Binding the Ribonuclease P protein component of Hydrotalea

A phenylalanine on a helix, with aliphatic side chains beside it and lysines and arginines beyond, was the most distinctive residue of this site on the Ribonuclease P protein component from Hydrotalea. The structures and binding effects described here were all predicted by computer, and none was measured.

Target sequence: MSGLFSYSKHEKLKSRKQIEVLFVKGMQLYSYPFKILYQIAPRTGDDAVLKAGVTVSSRHFKKAVQRNRIKRLMREAYRLNKVKLQQLLTEKPHQLYLFIIYVGKEMPNQQKLHSASHKLLVQLYQILHEMDTKNT

Starting minibinder of 67 residues: EEFFVEDFSEEEKKRLFDKVMDSDDPEEAMAEIRKKLRKKGDTDGLKLVDLLEDPYEYLEEEEEEDQ

Predicted structure:
Amino acid sequence: MSGLFSYSKHEKLKSRKQIEVLFVKGMQLYSYPFKILYQIAPRTGDDAVLKAGVTVSSRHFKKAVQRNRIKRLMREAYRLNKVKLQQLLTEKPHQLYLFIIYVGKEMPNQQKLHSASHKLLVQLYQILHEMDTKNT
Amino acid sequence: EEFFVEDFSEEEKKRLFDKVMDSDDPEEAMAEIRKKLRKKGDTDGLKLVDLLEDPYEYLEEEEEEDQ
């Protein structure tokens, strides 16, 4: 398994507590077709520096088959486009928690999701990079 | 045209989260809350409930995968 492009269980949001913190305290970012909740937190040991969950609203896609297909495409796009952001985070005293919600009304194709994921993760990269400038 | 929720305190968001997630029937709890919010014309509150529904569904689906 390639380590750079993996999206293992260690890197996934699974805890109800982590999801609660994102909903209650998280920052919001909109980058169509995504809505994002994110939290930048102090690094706290051996947890992954970047944790992400992806989801699709049942309000727009009622069939589980459709949602699962979109989620697979989202996970593929994420794991290929997260690498620069993940590398930046290893150099910082921060962890990033990320909840990515597909809010598009139509079934996406792979190319569209890759482009959108790249744009989103570059935006997050800029946010993290600018924070370090103030501390230095 | 944005779905973003901007003007709720952490305390208000926590109350809503707990009320829905700790309910015996979270989907019915959200429906009842939406009904009250529509009656008041509280469109920002409706956006917050919509934002909460996605985490609820995520947690339900991820638990099934772990089984």
């Amino acid at each position: 398994m390639s380590g750079l492009f993996s999206y293992s269980k260690h890197e996934k949001l699974k805890s109800r507590k982590q999801i609660e913190v994102l909903f209650v305290k998280g920052m919001q970012l909109y980058s169509y077709p995504f809505k994002i909740l994110y939290q930048i937190a102090p690094r706290t040991g051996d947890d992954a520096v970047l944790k992400a969950g992806v989801t699709v609203s049942s309000r727009h896609f009622k069939k589980a088959v459709q949602r699962n297909r979109i989620k697979r495409l989202m996970r593929e796009a994420y794991r290929l486009n997260k690498v620069k952001l993940q590398q930046l985070l290893t150099e910082k005293p921060h962890q990033l928690y990320l909840f990515i919600i597909y809010v598009g009304k139509e079934m996406p194709n792979q190319q569209k999701l890759h482009s959108a994921s790249h744009k989103l993760l570059v935006q997050l990269y800029q946010i993290l990079h600018e924070m370090d400038t103030k501390n230095t | 045209e944005e779905f973003f929720v901007e003007d709720f305190s952490e305390e208000e968001k926590k109350r809503l989260f707990d009320k829905v997630m700790d309910s015996d029937d979270p989907e019915e709890a959200m429906a009842e809350i939406r009904k009250k919010l529509r009656k008041k014309g509280d469109t920002d509150g409706l956006k917050l409930v919509d934002l909460l529904e996605d985490p609820y569904e995520y947690l339900e689906e991820e638990e099934e995968e772990d089984q």

The phenylalanine was target Phe23. Each variant was built from and compared with the template, the best design so far. Edited residues always belong to the binder, and the partners they touch to the target.

The first variant was p.Phe17Met/p.Asp18Ser, in the first helix. Phe17 had rested against Arg16, Ile19, Glu20 and Phe23, and Asp18 lay near the like-charged Glu20. The predicted strength of binding shrank. Met17 kept only Glu20 and Phe23, Ser18 had no steady partner, and binder Lys14 lost its salt bridge to Glu20. These losses may have outweighed any relief of repulsion.

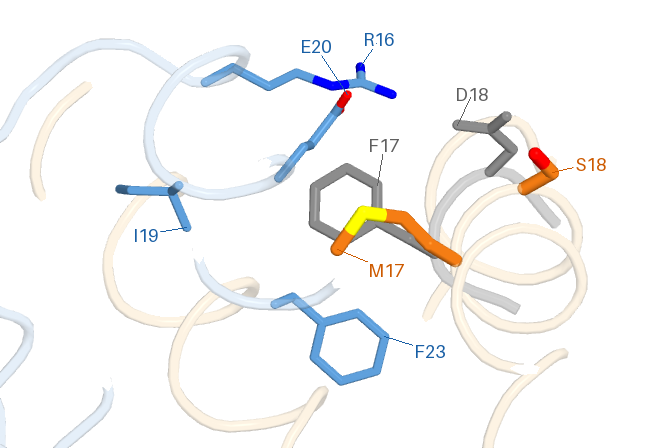
The p.Phe17Met/p.Asp18Ser edits by target Arg16, Ile19, Glu20 and Phe23, with old side chains gray, new ones orange and target residues blue. Each close-up shows one of several predicted models, with close polar atoms joined by dashes; the discussion ignores those that don't recur across predictions.

The edit p.Glu62Ile replaced a third-helix glutamate that had no steady partner. With it in place, the binder was predicted to outperform the template. Ile62 lay against target Lys14, probably using the hydrocarbon stem of the lysine as a nonpolar surface, although binder Glu61 lost a salt bridge to Arg67. This variant became the template.

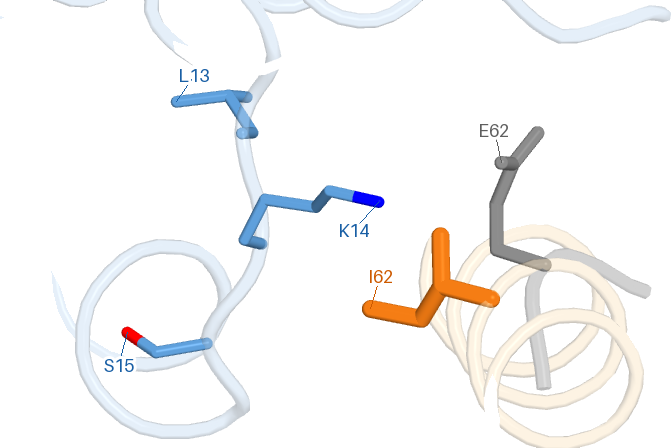
The p.Glu62Ile edit by target Leu13, Lys14 and Ser15.

In p.Phe3Gln/p.Lys14Tyr, the loop residue Phe3 had touched Tyr30 and Lys35, while binder Lys14 had lain along Val24 and paired with Glu20. The modelled binder appeared to underperform the template. Gln3 kept only Tyr30, and Tyr14 kept its neighbours without the salt bridge. The missing charge was a plausible cause, but neither edit was tried alone.

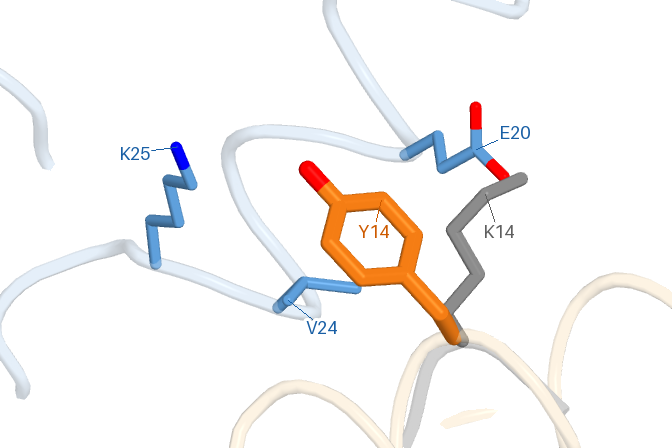
The p.Lys14Tyr edit by target Glu20, Val24 and Lys25.

The variant p.Asp18Glu/p.Asp22Asn altered first-helix aspartates that both formed salt bridges with Arg16. In simulations of the complex, it was predicted to bind about as favorably as the template. Glu18 left Arg16 and remained near Glu20, Asn22 hydrogen-bonded to Arg16, and binder Lys14 lost its bridge to Glu20. These exposed ion pairs seemed to contribute little.

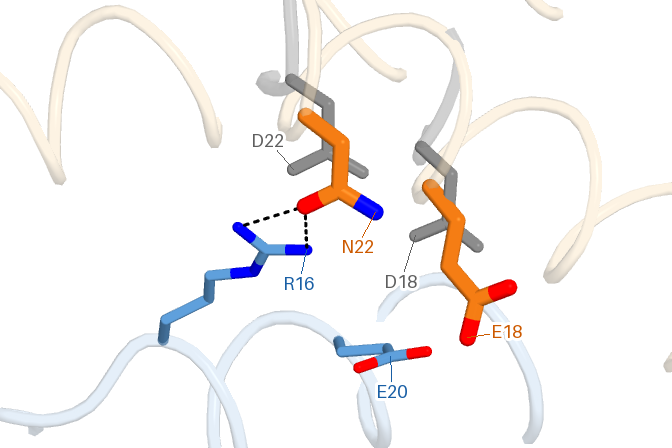
The p.Asp18Glu/p.Asp22Asn edits by target Arg16 and Glu20.

The edit p.Tyr58Ser removed a third-helix ring that touched Leu13, Ile19, Gly53, Val54, Thr55 and Phe99 and hydrogen-bonded to the Leu13 backbone. The computed strength of binding fell sharply. Ser58 reached only Phe99. Serine has a hydroxyl too, but was presumably too short to fill the pocket or reach that backbone.

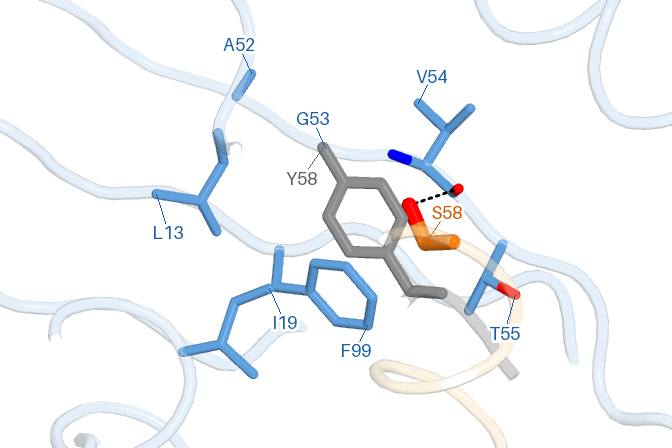
The p.Tyr58Ser edit by target Leu13, Ile19, Gly53, Val54, Thr55 and Phe99.

With p.Leu51Ile, a third-helix leucine touching Phe23, Lys35 and Leu37 gave way to its isomer. The binder was predicted to underperform the template. Ile51 kept only Phe23, and binder Val5 lost its backbone hydrogen bond to Gln28. Branching nearer the backbone may have fitted poorly in this template.

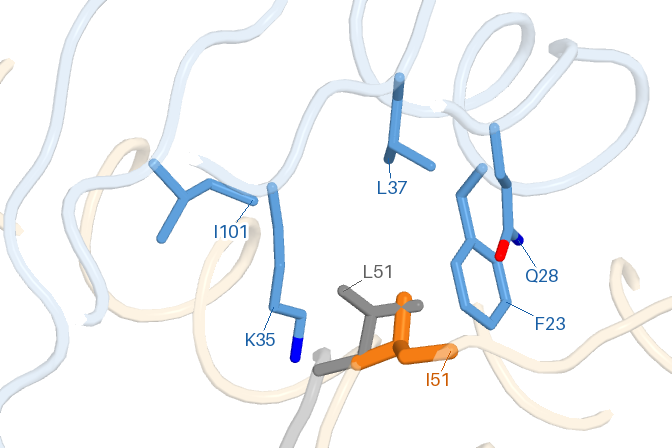
The p.Leu51Ile edit by target Phe23, Lys35 and Leu37.

In p.Glu1Thr/p.Glu61Leu, Glu1 had no steady partner, whereas Glu61 formed salt bridges with Lys71 and Arg75. The binder appeared, in the model, to fall short of the template. Thr1 stayed free and Leu61 only grazed Lys71. Losing a polar partner for these basic residues was the likelier cause.

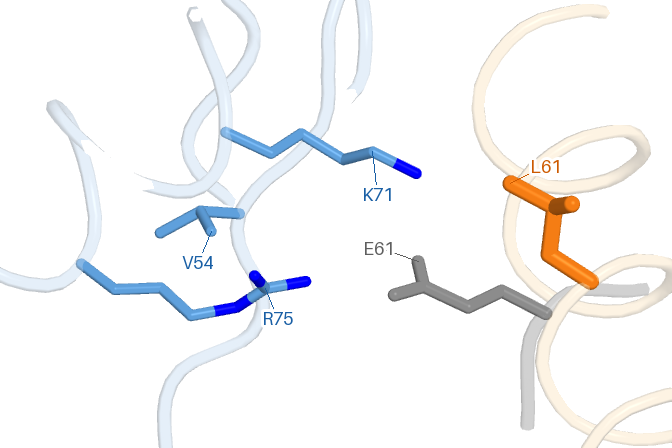
The p.Glu61Leu edit by target Val54, Lys71 and Arg75.

The variant p.Glu1Lys/p.Leu59Lys changed the same free terminus and a third-helix leucine lying against Arg16 and Ile19. From simulations, it was expected to bind far less favorably than the template. Lys1 had no partner, and Lys59 lost Ile19 while staying beside Arg16. Trading nonpolar contact for a positive charge near arginine probably hurt, though both edits made the binder more positive against a basic target.

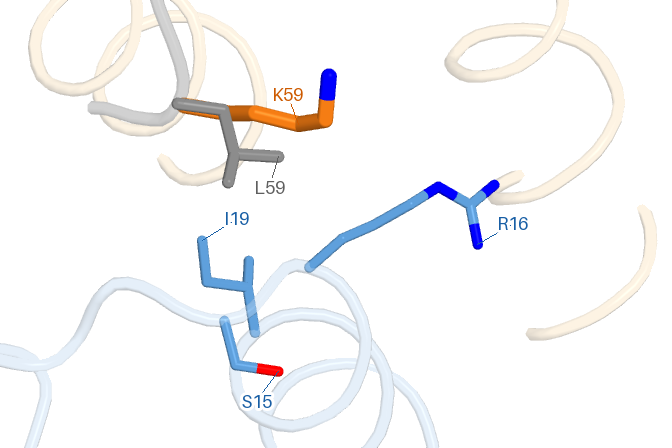
The p.Leu59Lys edit by target Ser15, Arg16 and Ile19.

The edit p.Glu61Gln neutralized the glutamate paired with Lys71 and Arg75. The predicted strength of binding persisted. Gln61 lay against Lys71 and hydrogen-bonded to it, which leucine could not do, suggesting that polarity sufficed here.

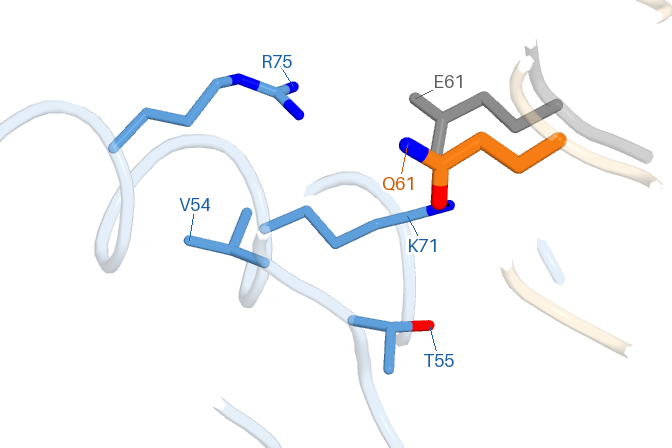
The p.Glu61Gln edit by target Lys71 and Arg75.

The edit p.Phe3Val removed the loop ring that touched Tyr30 and Lys35. With it in place, the modelled binder roughly matched the template. Val3 had no steady partner, so the ring seemed dispensable, which pointed further suspicion at the earlier p.Lys14Tyr.

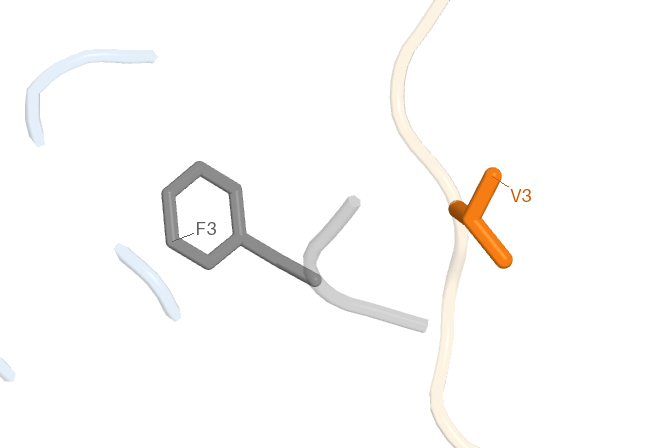
The p.Phe3Val edit, with the old binder laid onto the new pose and no target residue near enough to draw.

In p.Glu57Trp, the original third-helix glutamate had hydrogen-bonded to Ser58. The binder appeared to match the template in predicted binding. Trp57 merely brushed Ser58, apparently finding no pocket for its bulk.

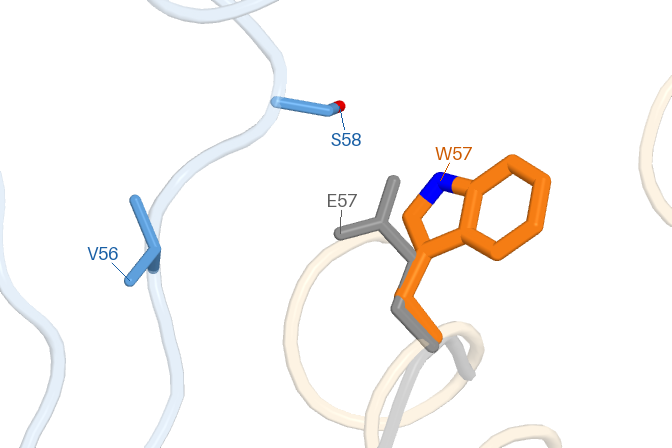
The p.Glu57Trp edit by target Val56 and Ser58.

The variant p.Pro55Phe/p.Glu57Arg changed that glutamate together with a third-helix proline touching Ile19 and Phe99. In simulations, it was predicted to bind more favorably than the template. Phe55 spread across Ile19, Leu22, Phe23, Leu37 and Phe99, while Arg57 had no steady partner. Binder Phe3 and Glu6 gained hydrogen bonds involving Gln28, though binder Phe17 and Asp18 lost Arg16. Fuller coverage of the nonpolar patch was one possible reason, but the edits came together. Both were carried into the new template.

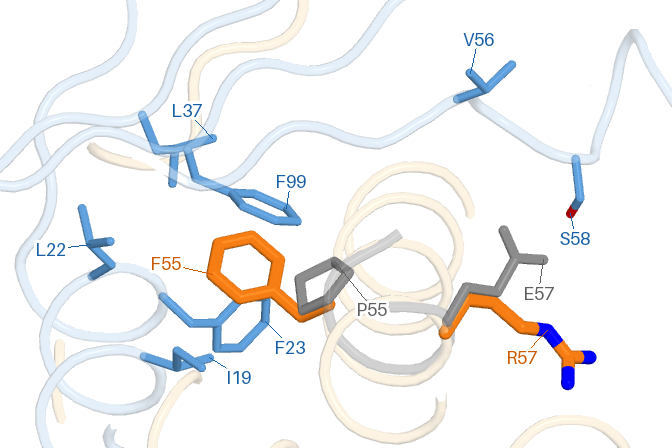
The p.Pro55Phe/p.Glu57Arg edits by target Ile19, Leu22, Phe23, Leu37, Ser58 and Phe99.

In p.Glu6Gln/p.Phe55Ala, the loop residue Glu6 had touched Met27 and bonded to the Gln28 backbone, and Phe55 had covered the nonpolar patch. The computed strength of binding held about level. Gln6 lost its partners and Ala55 only skimmed Ile19 and Phe99. Binder Phe17 regained Arg16 and Ile19, perhaps compensating.

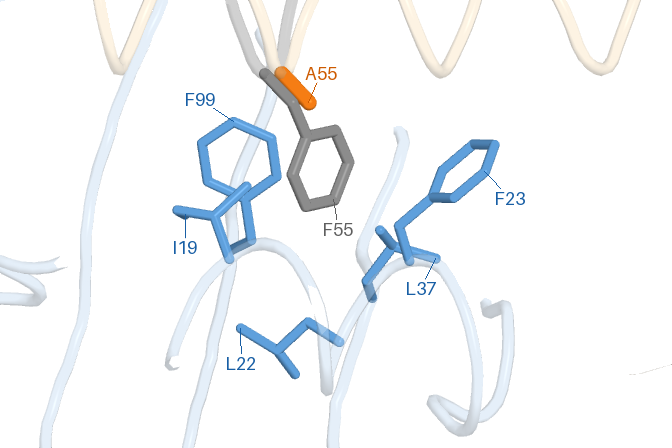
The p.Phe55Ala edit by target Ile19, Leu22, Phe23, Leu37 and Phe99.

The variant p.Glu6Gln/p.Leu51Ile combined that loop edit with a change to the leucine now touching Phe23 and Leu37. The binder was predicted to match the template. Gln6 this time kept Met27 and the Gln28 bond, and Ile51 added Lys35, so the interface seemed largely preserved.

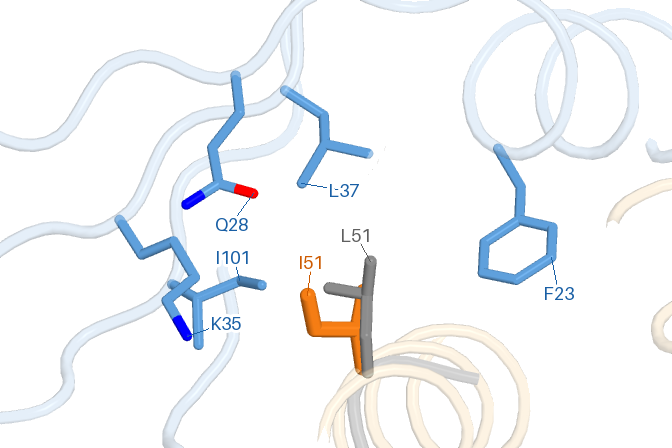
The p.Leu51Ile edit by target Phe23, Gln28, Lys35 and Leu37.

The edit p.Leu51Ile was then made alone, again at the contact with Phe23 and Leu37. The modelled binder appeared to equal the template. Ile51 kept both and reached Lys35. The same edit had been unfavorable earlier, so its effect apparently depended on the surrounding design.

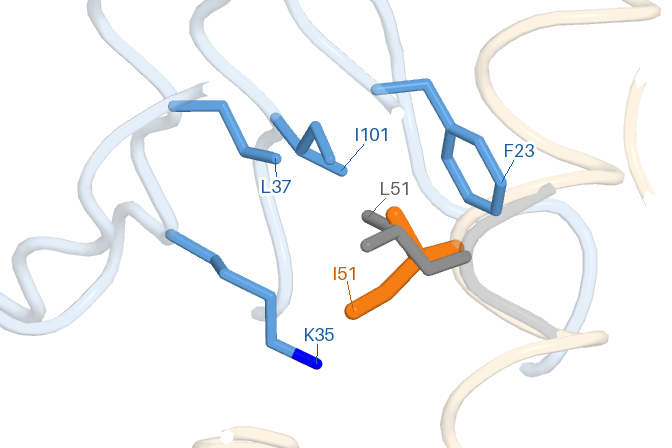
The p.Leu51Ile edit by target Phe23, Lys35, Leu37 and Ile101.

On its own, p.Phe55Ala removed the ring spanning Ile19, Leu22, Phe23, Leu37 and Phe99. From simulations, the variant was expected to bind about as favorably as the template. Ala55 made only glancing contact, and binder Phe17 again recovered Arg16 and Ile19. The ring therefore could not simply be credited with the earlier gain. Removing proline from a helix may have mattered, but the contacts did not settle this.

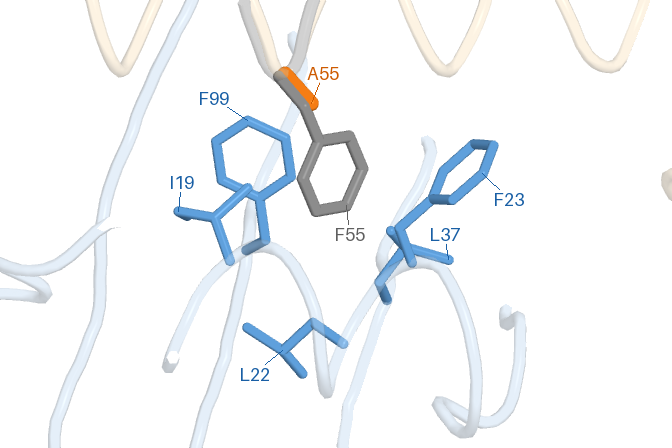
The p.Phe55Ala edit by target Ile19, Leu22, Phe23, Leu37 and Phe99.

In p.Val5Ile/p.Glu64Lys, the loop residue Val5 had touched Leu37 and made a backbone hydrogen bond to Gln28, while Glu64 had no steady partner. The predicted strength of binding persisted. Ile5 kept the bond and Leu37 and reached Phe23, and Lys64 stayed free. A backbone bond can plausibly survive such a modest side-chain change.

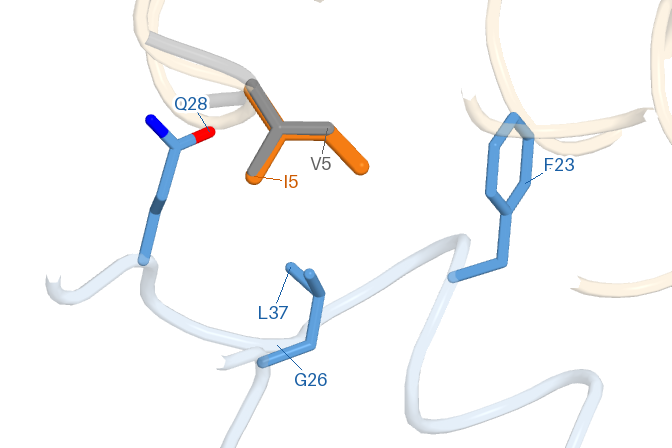
The p.Val5Ile edit by target Phe23, Gln28 and Leu37.

The variant p.Leu48Tyr/p.Tyr58Val altered a third-helix leucine against Phe23 and the tyrosine bonded to the Leu13 backbone. The binder was predicted to underperform the template by a wide margin. Tyr48 still touched Phe23. Val58 touched Ile19, Thr55 and Phe99 but lost Leu13 and Gly53, and binder Phe3 and Val5 lost their bonds to Gln28. Given the serine result, losing Tyr58 was the likely main cause.

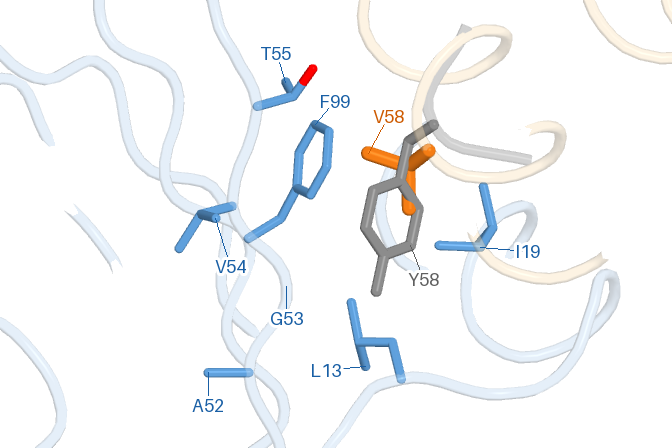
The p.Tyr58Val edit by target Leu13, Ile19, Gly53, Thr55 and Phe99.

In p.Val5Ile/p.Arg57Glu, Val5 had touched Gln28 and Leu37, and Arg57 had no steady partner. The binder appeared, by computation, to match the template. Ile5 preserved the valine's contacts and Glu57 restored the hydrogen bond to Ser58, suggesting that arginine was not required.

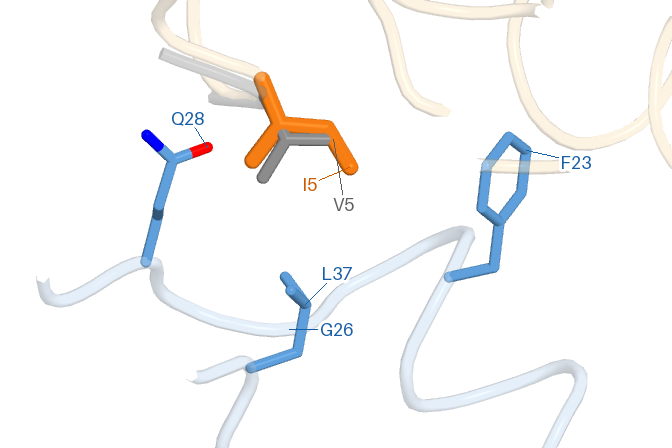
The p.Val5Ile edit by target Phe23, Gln28 and Leu37.

The best design overall carried p.Pro55Phe/p.Glu57Arg/p.Glu62Ile. It was predicted to bind far better than the starting design, with a confidently modelled interface.

Final sequence: EEFFVEDFSEEEKKRLFDKVMDSDDPEEAMAEIRKKLRKKGDTDGLKLVDLLEDFYRYLEEIEEEDQ

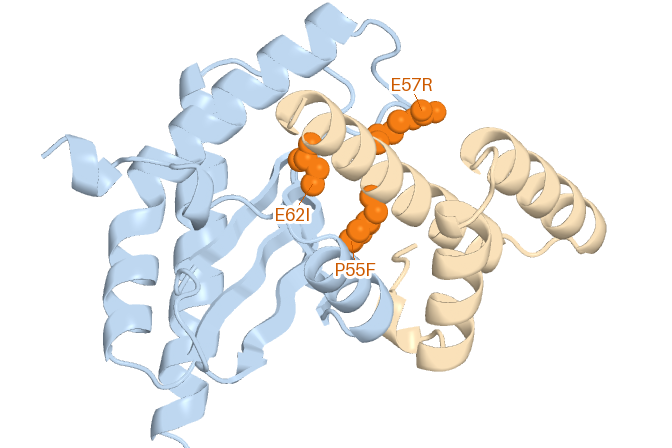
The whole final complex, with the target pale blue, the binder pale orange and side chains differing from the start as orange spheres.

The predictions most strongly favored tyrosine at binder position 58, filling the pocket by target Leu13, Ile19 and Phe99 and bonding to the Leu13 backbone. They also favored isoleucine at 62 against target Lys14 and, less certainly, leucine at 59 against Ile19. Around target Phe23, the best design used phenylalanine at 17 and leucines at 48, 51 and 52. At 55, phenylalanine and alanine served about equally, while positions 3 and 57 were tolerant.

At the edges, the predictions favored a polar residue at binder position 61 facing target Lys71 and, tentatively, lysine at 14 facing target Glu20. They argued against small side chains at 58 and, on evidence from paired edits, against a positive charge at 59 or a nonpolar residue at 61.